Student: What is the target, and where does the nanobody sit on it?

Tutor: It is a cytoplasmic protein, or possibly one domain of it. The site is mostly helical, mixing hydrophobic side chains with charged and polar ones.

Student: Here is the target sequence: MEINPDREKLIELAHYRMPFGKYKGRYLVDLPEPYLVWFQQKGFPDGKLGDLLRSMLEIKTNSLESIIRKIQKHFPKETR

And here is the starting nanobody: QVQLVESGGGSVQAGGSLRLSCAASGSIPRSYILGWFRQAPGKEREGVAALILGLNLEYYANSVKGRFTVSLDNAKNTVYLQMNSLKPEDTALYYCAAFRFRSGSSYSSRLYAYWGQGTQVTVSA

The two are predicted to dock like this:
Amino acid sequence: MEINPDREKLIELAHYRMPFGKYKGRYLVDLPEPYLVWFQQKGFPDGKLGDLLRSMLEIKTNSLESIIRKIQKHFPKETR
Amino acid sequence: QVQLVESGGGSVQAGGSLRLSCAASGSIPRSYILGWFRQAPGKEREGVAALILGLNLEYYANSVKGRFTVSLDNAKNTVYLQMNSLKPEDTALYYCAAFRFRSGSSYSSRLYAYWGQGTQVTVSA
Repeated sequence: MEINPDREKLIELAHYRMPFGKYKGRYLVDLPEPYLVWFQQKGFPDGKLGDLLRSMLEIKTNSLESIIRKIQKHFPKETR
Repeated sequence: QVQLVESGGGSVQAGGSLRLSCAASGSIPRSYILGWFRQAPGKEREGVAALILGLNLEYYANSVKGRFTVSLDNAKNTVYLQMNSLKPEDTALYYCAAFRFRSGSSYSSRLYAYWGQGTQVTVSA
């Protein structure tokens, strides 16, 4: 069984939690779209978080939220 | 980079079938969401059907479940949309799109969207 790096990135996007701010601790898919648009207007953070927020805005604006929720359901992350 | 070219659109009577093709150039094996979107006049573009590559998952909008099937031919780098039992409300410009992560550390977690130019599907009553 091979690990596809792009597979892991999509699963990570689906399970990543906001690390600060008004919605700290929420899955990125659960962030309101206006909040993501605010980042687009003000500038996304540098690095991984910024990339993931950009990715989530792209998903929401293309009505693909259901795909993220499907990934969460079929590929749950274990907490240990 | 990925270039997408749609084909197979046309006019058909209600109840008919069409098969759309989306030929992709470039390196597709890393595309994660490869699918079909549509936009009718005066409406927002909506997702129709998609393959979530690498996770072996499929997505269908509720309005097309049971009528449309999305599939991929890896050898031809082509994604298909088989549309059966077509209805006038399926009339729209249909786009193929790929959402993928790009190589490189500065873009490693960013999902990029690549769009085709669209192919028209018209379903008459």

Tutor: We number sequentially along each chain, without an antibody scheme. Every structure and outcome here comes from computation, not measurement. Each mutant is built on and compared with the best design so far, the incumbent.

Student: What does Ile33Leu/Tyr59Arg/Ser109Leu do, with a swap in each CDR?

Tutor: It is predicted to impair binding. Leu33 still touches target Ile67, Arg59 hydrogen-bonds to target Ser66, and Leu109 moves from target Asp51 and Leu52 to Asp6, Lys9 and Leu10. The pose shifts and CDR2 loses backbone hydrogen bonds, but no single swap can be blamed.

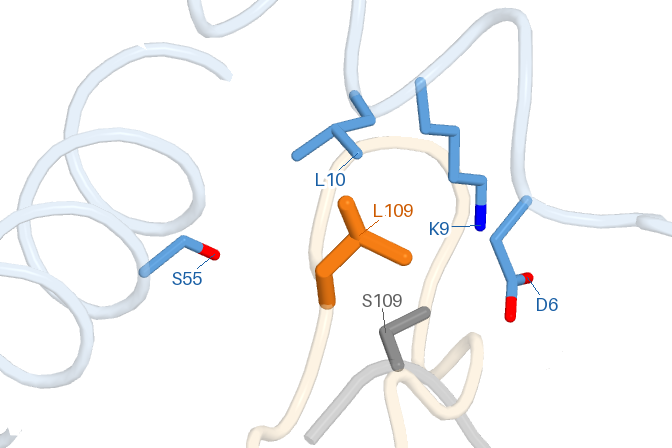
Ser109Leu near target Asp6, Lys9, Leu10 and Ser55, with the old binder laid onto the new pose, the old side chain gray, the new orange and target residues blue. Here and below, any dashes link polar atoms that lie close in one sampled model; only those that persist from model to model count as bonds in the text.

Student: And Gly54Asn/Ala113Val, in CDR2 and CDR3?

Tutor: Predicted binding is about the same. Asn54 keeps the backbone hydrogen bond to target Arg7 and also rests against it, while Val113 makes no lasting contact. Gains and losses elsewhere may cancel.

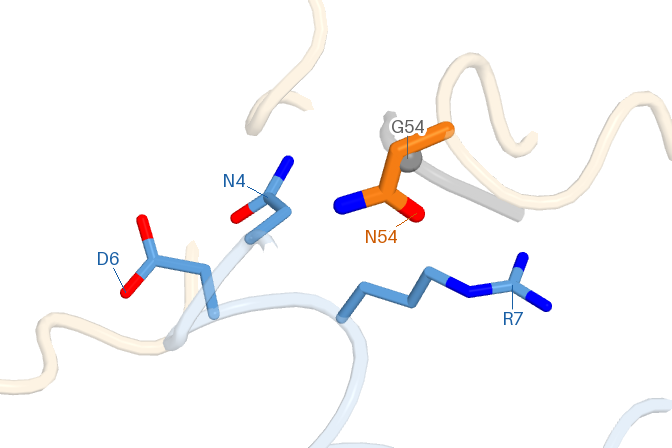
Gly54Asn beside target Asn4, Asp6 and Arg7.

Student: What about Leu34Ile in CDR1?

Tutor: It is computed to be neutral. Neither side chain steadily touches the target, which probably explains the tolerance.

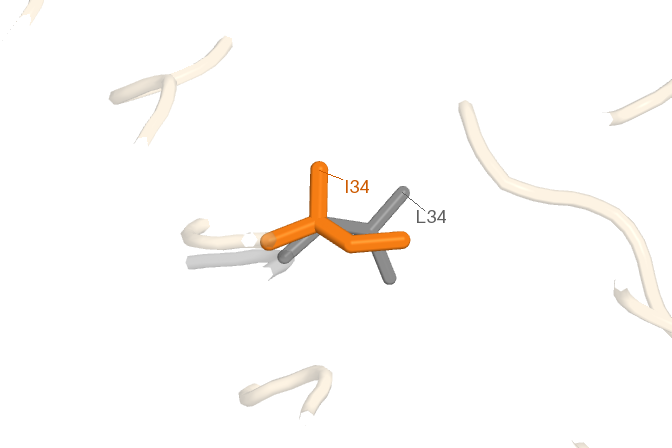
Leu34Ile, with no target residue close enough to draw.

Student: How does Phe101Lys/Ser109Lys fare in CDR3?

Tutor: This mutant is predicted to bind worse. Phe101 lies against target Asp6, Lys9 and Leu10, whereas Lys101 offers only a salt bridge to Asp6. Lys109 trades target Asp51, Leu52 and Ser55 for a backbone hydrogen bond to Lys9. Charge may be a poor substitute for the ring's packing, though either swap could be responsible.

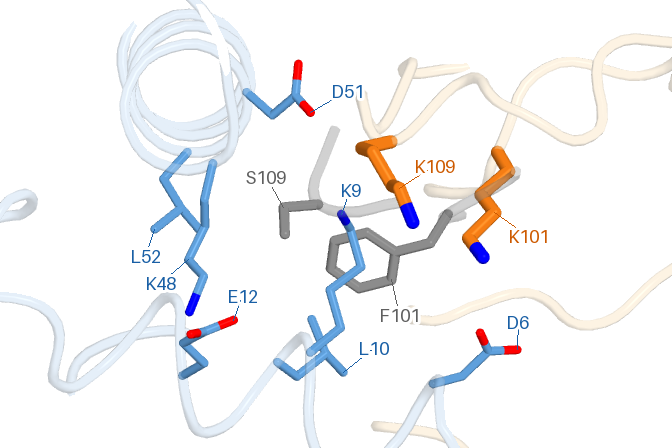
Phe101Lys/Ser109Lys amid target Asp6, Lys9, Leu10, Asp51 and Leu52.

Student: What happens with Leu57Ser in CDR2?

Tutor: It is predicted to destabilize the complex. Leucine nestles among target Lys70, Ile71, His74 and Phe75, while serine only hydrogen-bonds to Lys70. Losing that nonpolar cover is the likely cost.

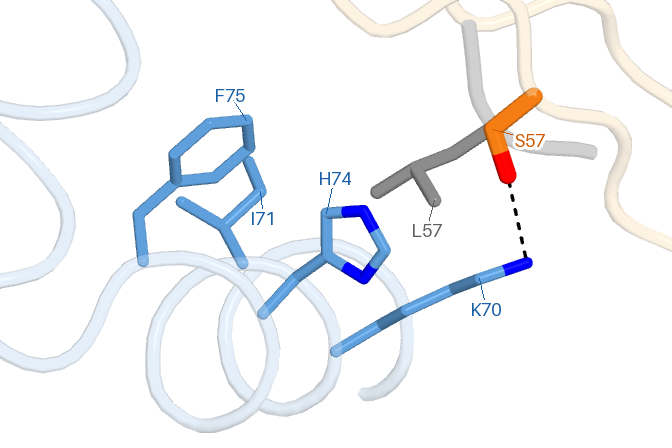
Leu57Ser facing target Lys70, Ile71, His74 and Phe75.

Student: And Ile33Asn/Ser106Lys?

Tutor: The pair is computed to be strongly unfavorable. In the incumbent, Ile33 leans on target Ile67, and Ser106 grazes target Asp51. A polar amide may suit Ile67 badly, but the mutant has no reliable pose to check that against.

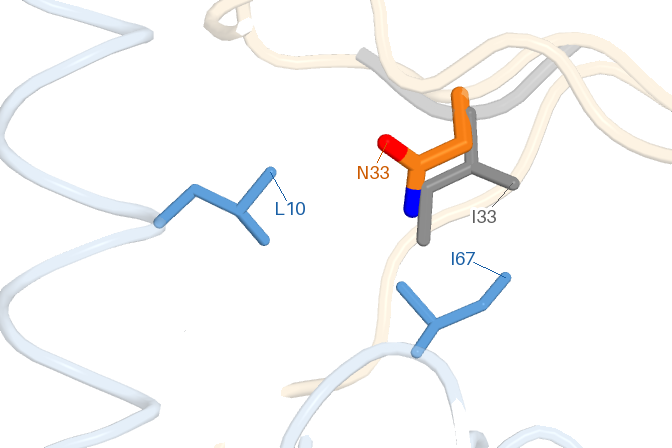
Ile33Asn near target Leu10 and Ile67, with the mutant laid onto the earlier design's pose.

Student: What about Ile33Trp/Phe101Thr?

Tutor: Binding is predicted to be worse. Tryptophan might crowd target Ile67, and threonine has much less surface for target Leu10 than phenylalanine. The placement is again uncertain, so both ideas are tentative.

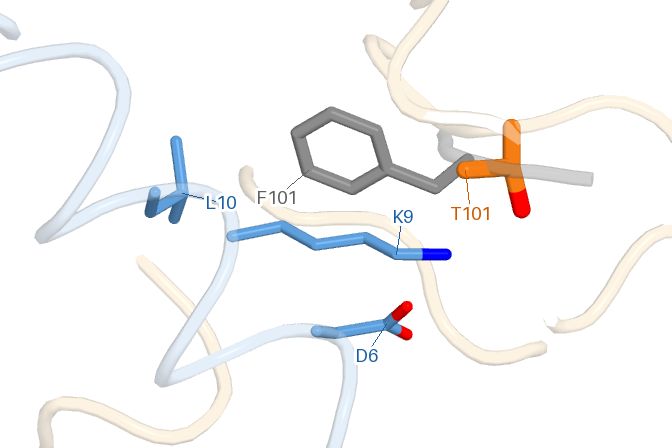
Phe101Thr near target Asp6, Lys9 and Leu10.

Student: And Phe99Val/Phe101Thr?

Tutor: That is predicted to impair binding severely. It removes both the Phe101 ring and the Phe99 ring, which covers target Glu58, Asn62 and Leu64. No dependable pose emerges, and this pair cannot tell us which loss matters more.

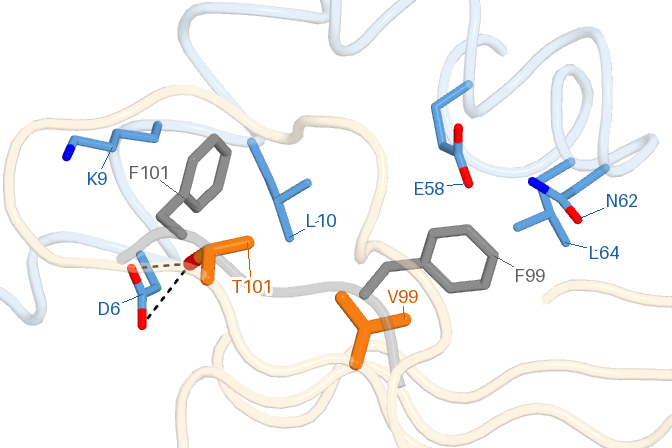
Phe99Val/Phe101Thr with target Asp6, Lys9, Leu10, Glu58, Asn62 and Leu64.

Student: What does Leu111Met do in CDR3?

Tutor: It leaves predicted binding essentially unchanged. Methionine gives up leucine's packing against target Ser55 and Ile59 but keeps the backbone hydrogen bond to Ser55, so that packing may be dispensable.

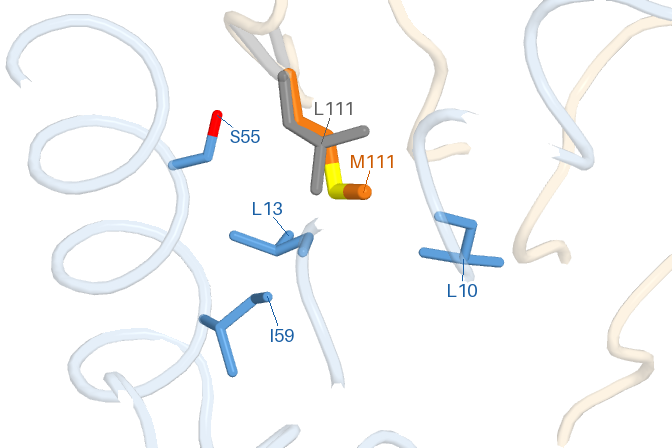
Leu111Met near target Leu10, Leu13, Ser55 and Ile59.

Student: How about Gly54Met?

Tutor: It is predicted to improve binding, and becomes the incumbent. Glycine offers a backbone hydrogen bond to target Arg7; methionine instead lies across target Asp6, Arg7 and Leu10. Its long, flexible, nonpolar side chain plausibly fills space that glycine leaves empty. Nearby, binder Ala50 and Ile52 gain contact with target Ile67 and Ile71, respectively.

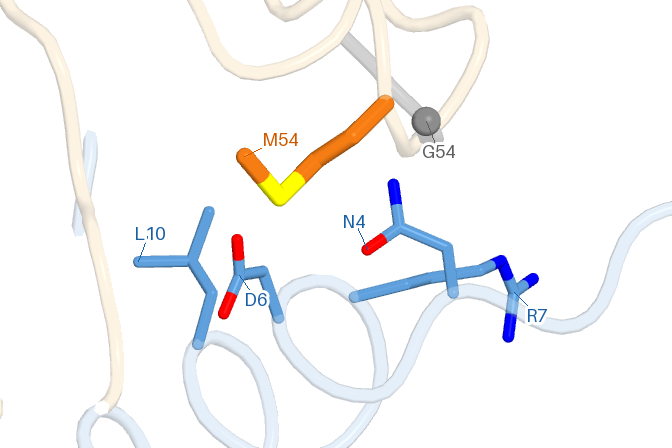
Gly54Met beside target Asn4, Asp6, Arg7 and Leu10.

Student: And Pro29Asp/Tyr107Gly/Tyr112Thr?

Tutor: This mutant is predicted to bind better, so all three swaps carry forward. Tyr107 only brushes target Asp51, whereas Gly107 makes a backbone hydrogen bond to target Lys9, and binder Ser103 also bonds to that lysine. Shedding the ring may let CDR3 settle closer. Positions 29 and 112 have no stable contact before or after, but could still contribute.

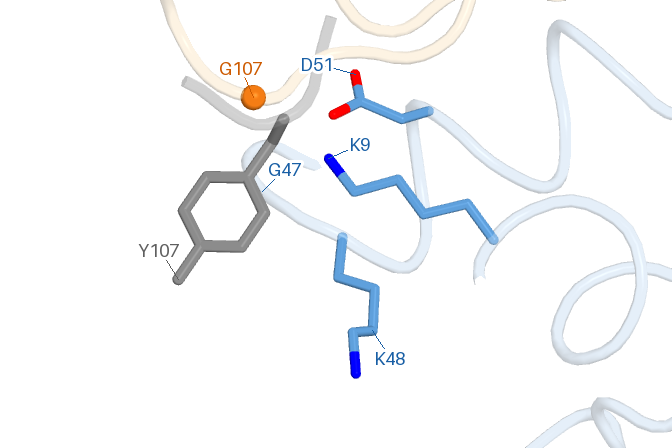
Tyr107Gly near target Lys9, Gly47, Lys48 and Asp51.

Student: What about Arg30Ser/Arg100Glu, in CDR1 and CDR3?

Tutor: The pair is predicted to stabilize the complex and joins the incumbent. Neither arginine holds a target contact, nor does Glu100, but Ser30 hydrogen-bonds to target Asn4, as binder Ser31 now does too. Less positive charge might also help near the target's lysines and arginines. The credit cannot be divided.

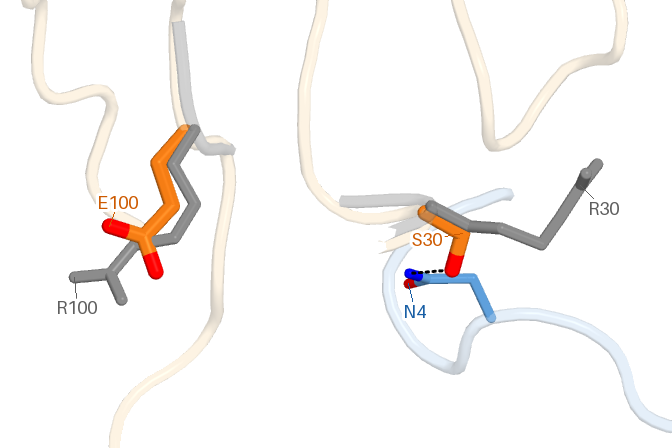
Arg30Ser/Arg100Glu with target Asn4.

Student: How does Leu57Thr fare?

Tutor: Little change in binding is predicted, so leucine stays. Threonine lets go of target Lys70, Ile71 and His74 but touches Phe75, and binder Glu58 regains a backbone hydrogen bond to Lys70. Its methyl group may preserve nonpolar contact that serine cannot, although the incumbent differs between those comparisons.

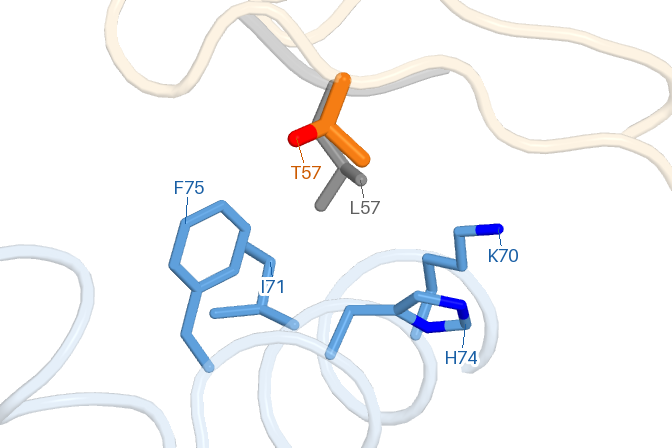
Leu57Thr facing target Lys70, Ile71, His74 and Phe75.

Student: And Glu58Ile/Gly107Ala/Ser109Ala?

Tutor: Together they are computed to be neutral. Binder position 58 skims target Lys70 either way, Ala107 keeps the backbone hydrogen bond to target Lys9, and Ala109 forms one to target Ser55. Such bonds need no particular side chain, which may explain the tolerance.

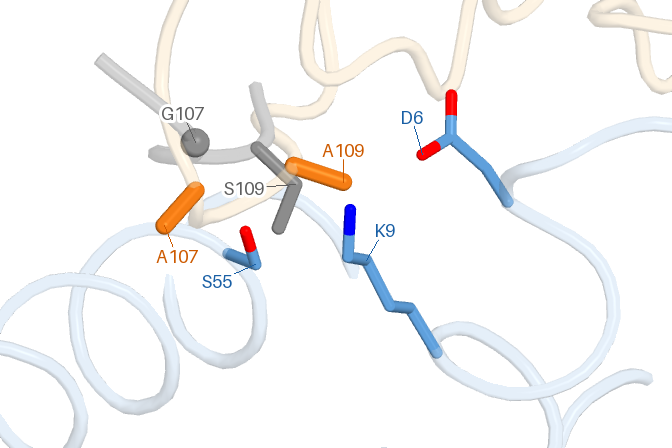
Gly107Ala/Ser109Ala near target Asp6, Lys9 and Ser55.

Student: What does Leu55Phe/Ser109Tyr do?

Tutor: It is predicted to destabilize the complex greatly. Phe55 meets the same target residues as leucine: Arg7, Leu10, Ile11, Ile71 and Phe75. Tyr109, unlike the lightly engaged serine, presses on target Lys9 and Leu10 and bonds to the Asp6 backbone. Yet CDR1 loses its hydrogen bonds to target Asn4, and binder Phe37 leaves target Leu64. Either ring's bulk might be pushing the binder out of position.

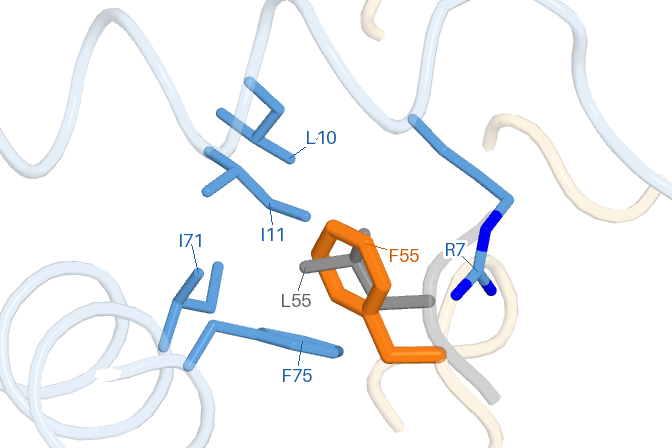
Leu55Phe among target Arg7, Leu10, Ile11, Ile71 and Phe75.

Student: And Met54Ser?

Tutor: The swap is computed to be unfavorable. Methionine spans target Asn4, Asp6, Arg7 and Leu10, while serine touches only Arg7. Glycine and asparagine also miss Leu10, suggesting that reach and nonpolar surface matter here.

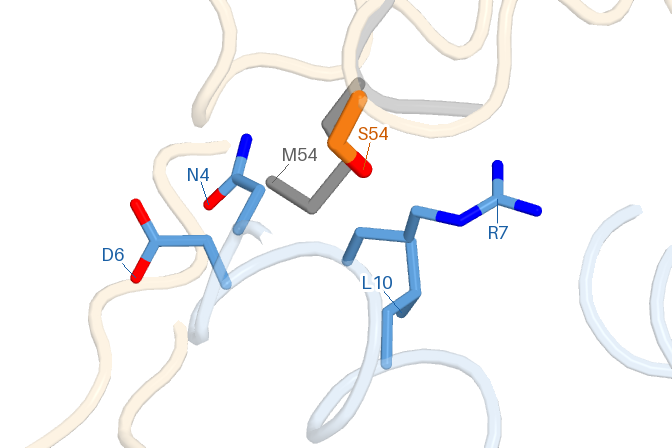
Met54Ser beside target Asn4, Asp6, Arg7 and Leu10.

Student: What about Phe99Val alone?

Tutor: The mutant is predicted to bind about as well, and the incumbent stands. Valine loses target Asn62 but keeps Leu64. That points toward Phe101Thr as the main trouble in the earlier pair, though the surrounding design has changed.

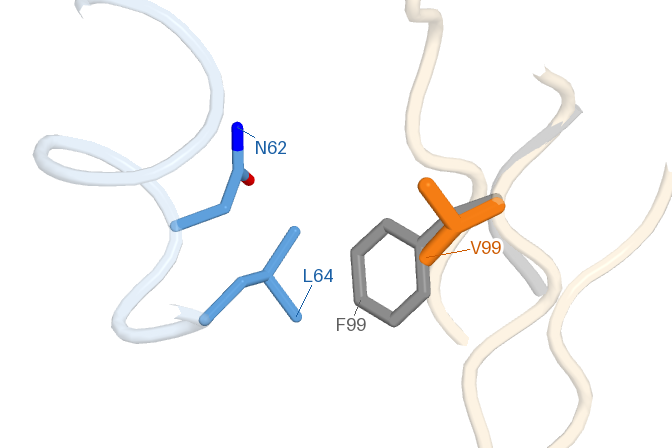
Phe99Val near target Asn62 and Leu64.

Student: Which design is best overall?

Tutor: The one carrying Pro29Asp/Arg30Ser/Gly54Met/Arg100Glu/Tyr107Gly/Tyr112Thr. It is predicted to bind far better than the start, with a confidently modelled interface.

Its sequence is: QVQLVESGGGSVQAGGSLRLSCAASGSIDSSYILGWFRQAPGKEREGVAALILMLNLEYYANSVKGRFTVSLDNAKNTVYLQMNSLKPEDTALYYCAAFEFRSGSSGSSRLTAYWGQGTQVTVSA

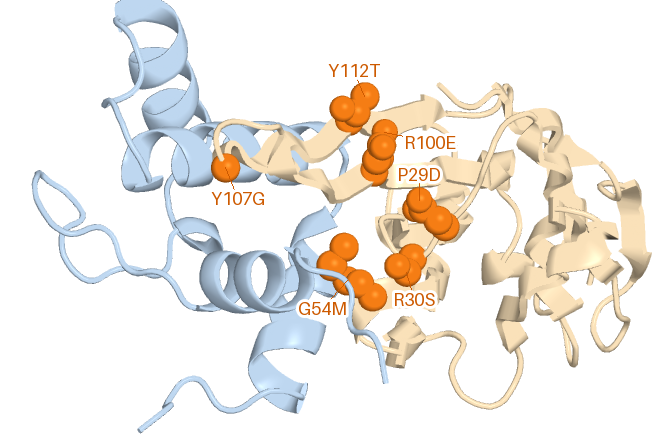
The final complex, with the target pale blue, the binder pale orange and side chains that differ from the start as orange spheres.

Student: So what does this target want from a binder?

Tutor: The predictions favor a nonpolar core from CDR2: a long side chain like Met54 reaching target Leu10, Leu55 against target Ile11, Ile71 and Phe75, and leucine or threonine at 57. In CDR3, they favor keeping Phe101 over target Lys9 and Leu10, while valine suffices at 99 against target Leu64. At the rim, they lean toward serines at 30 and 31 bonding to target Asn4, and a small residue at 107 whose backbone reaches target Lys9.

They argue against serine at 54 or 57. Less certainly, because these swaps come only in combinations, they discourage replacing Ile33 or Phe101, enlarging Leu55, or putting a large side chain at 109.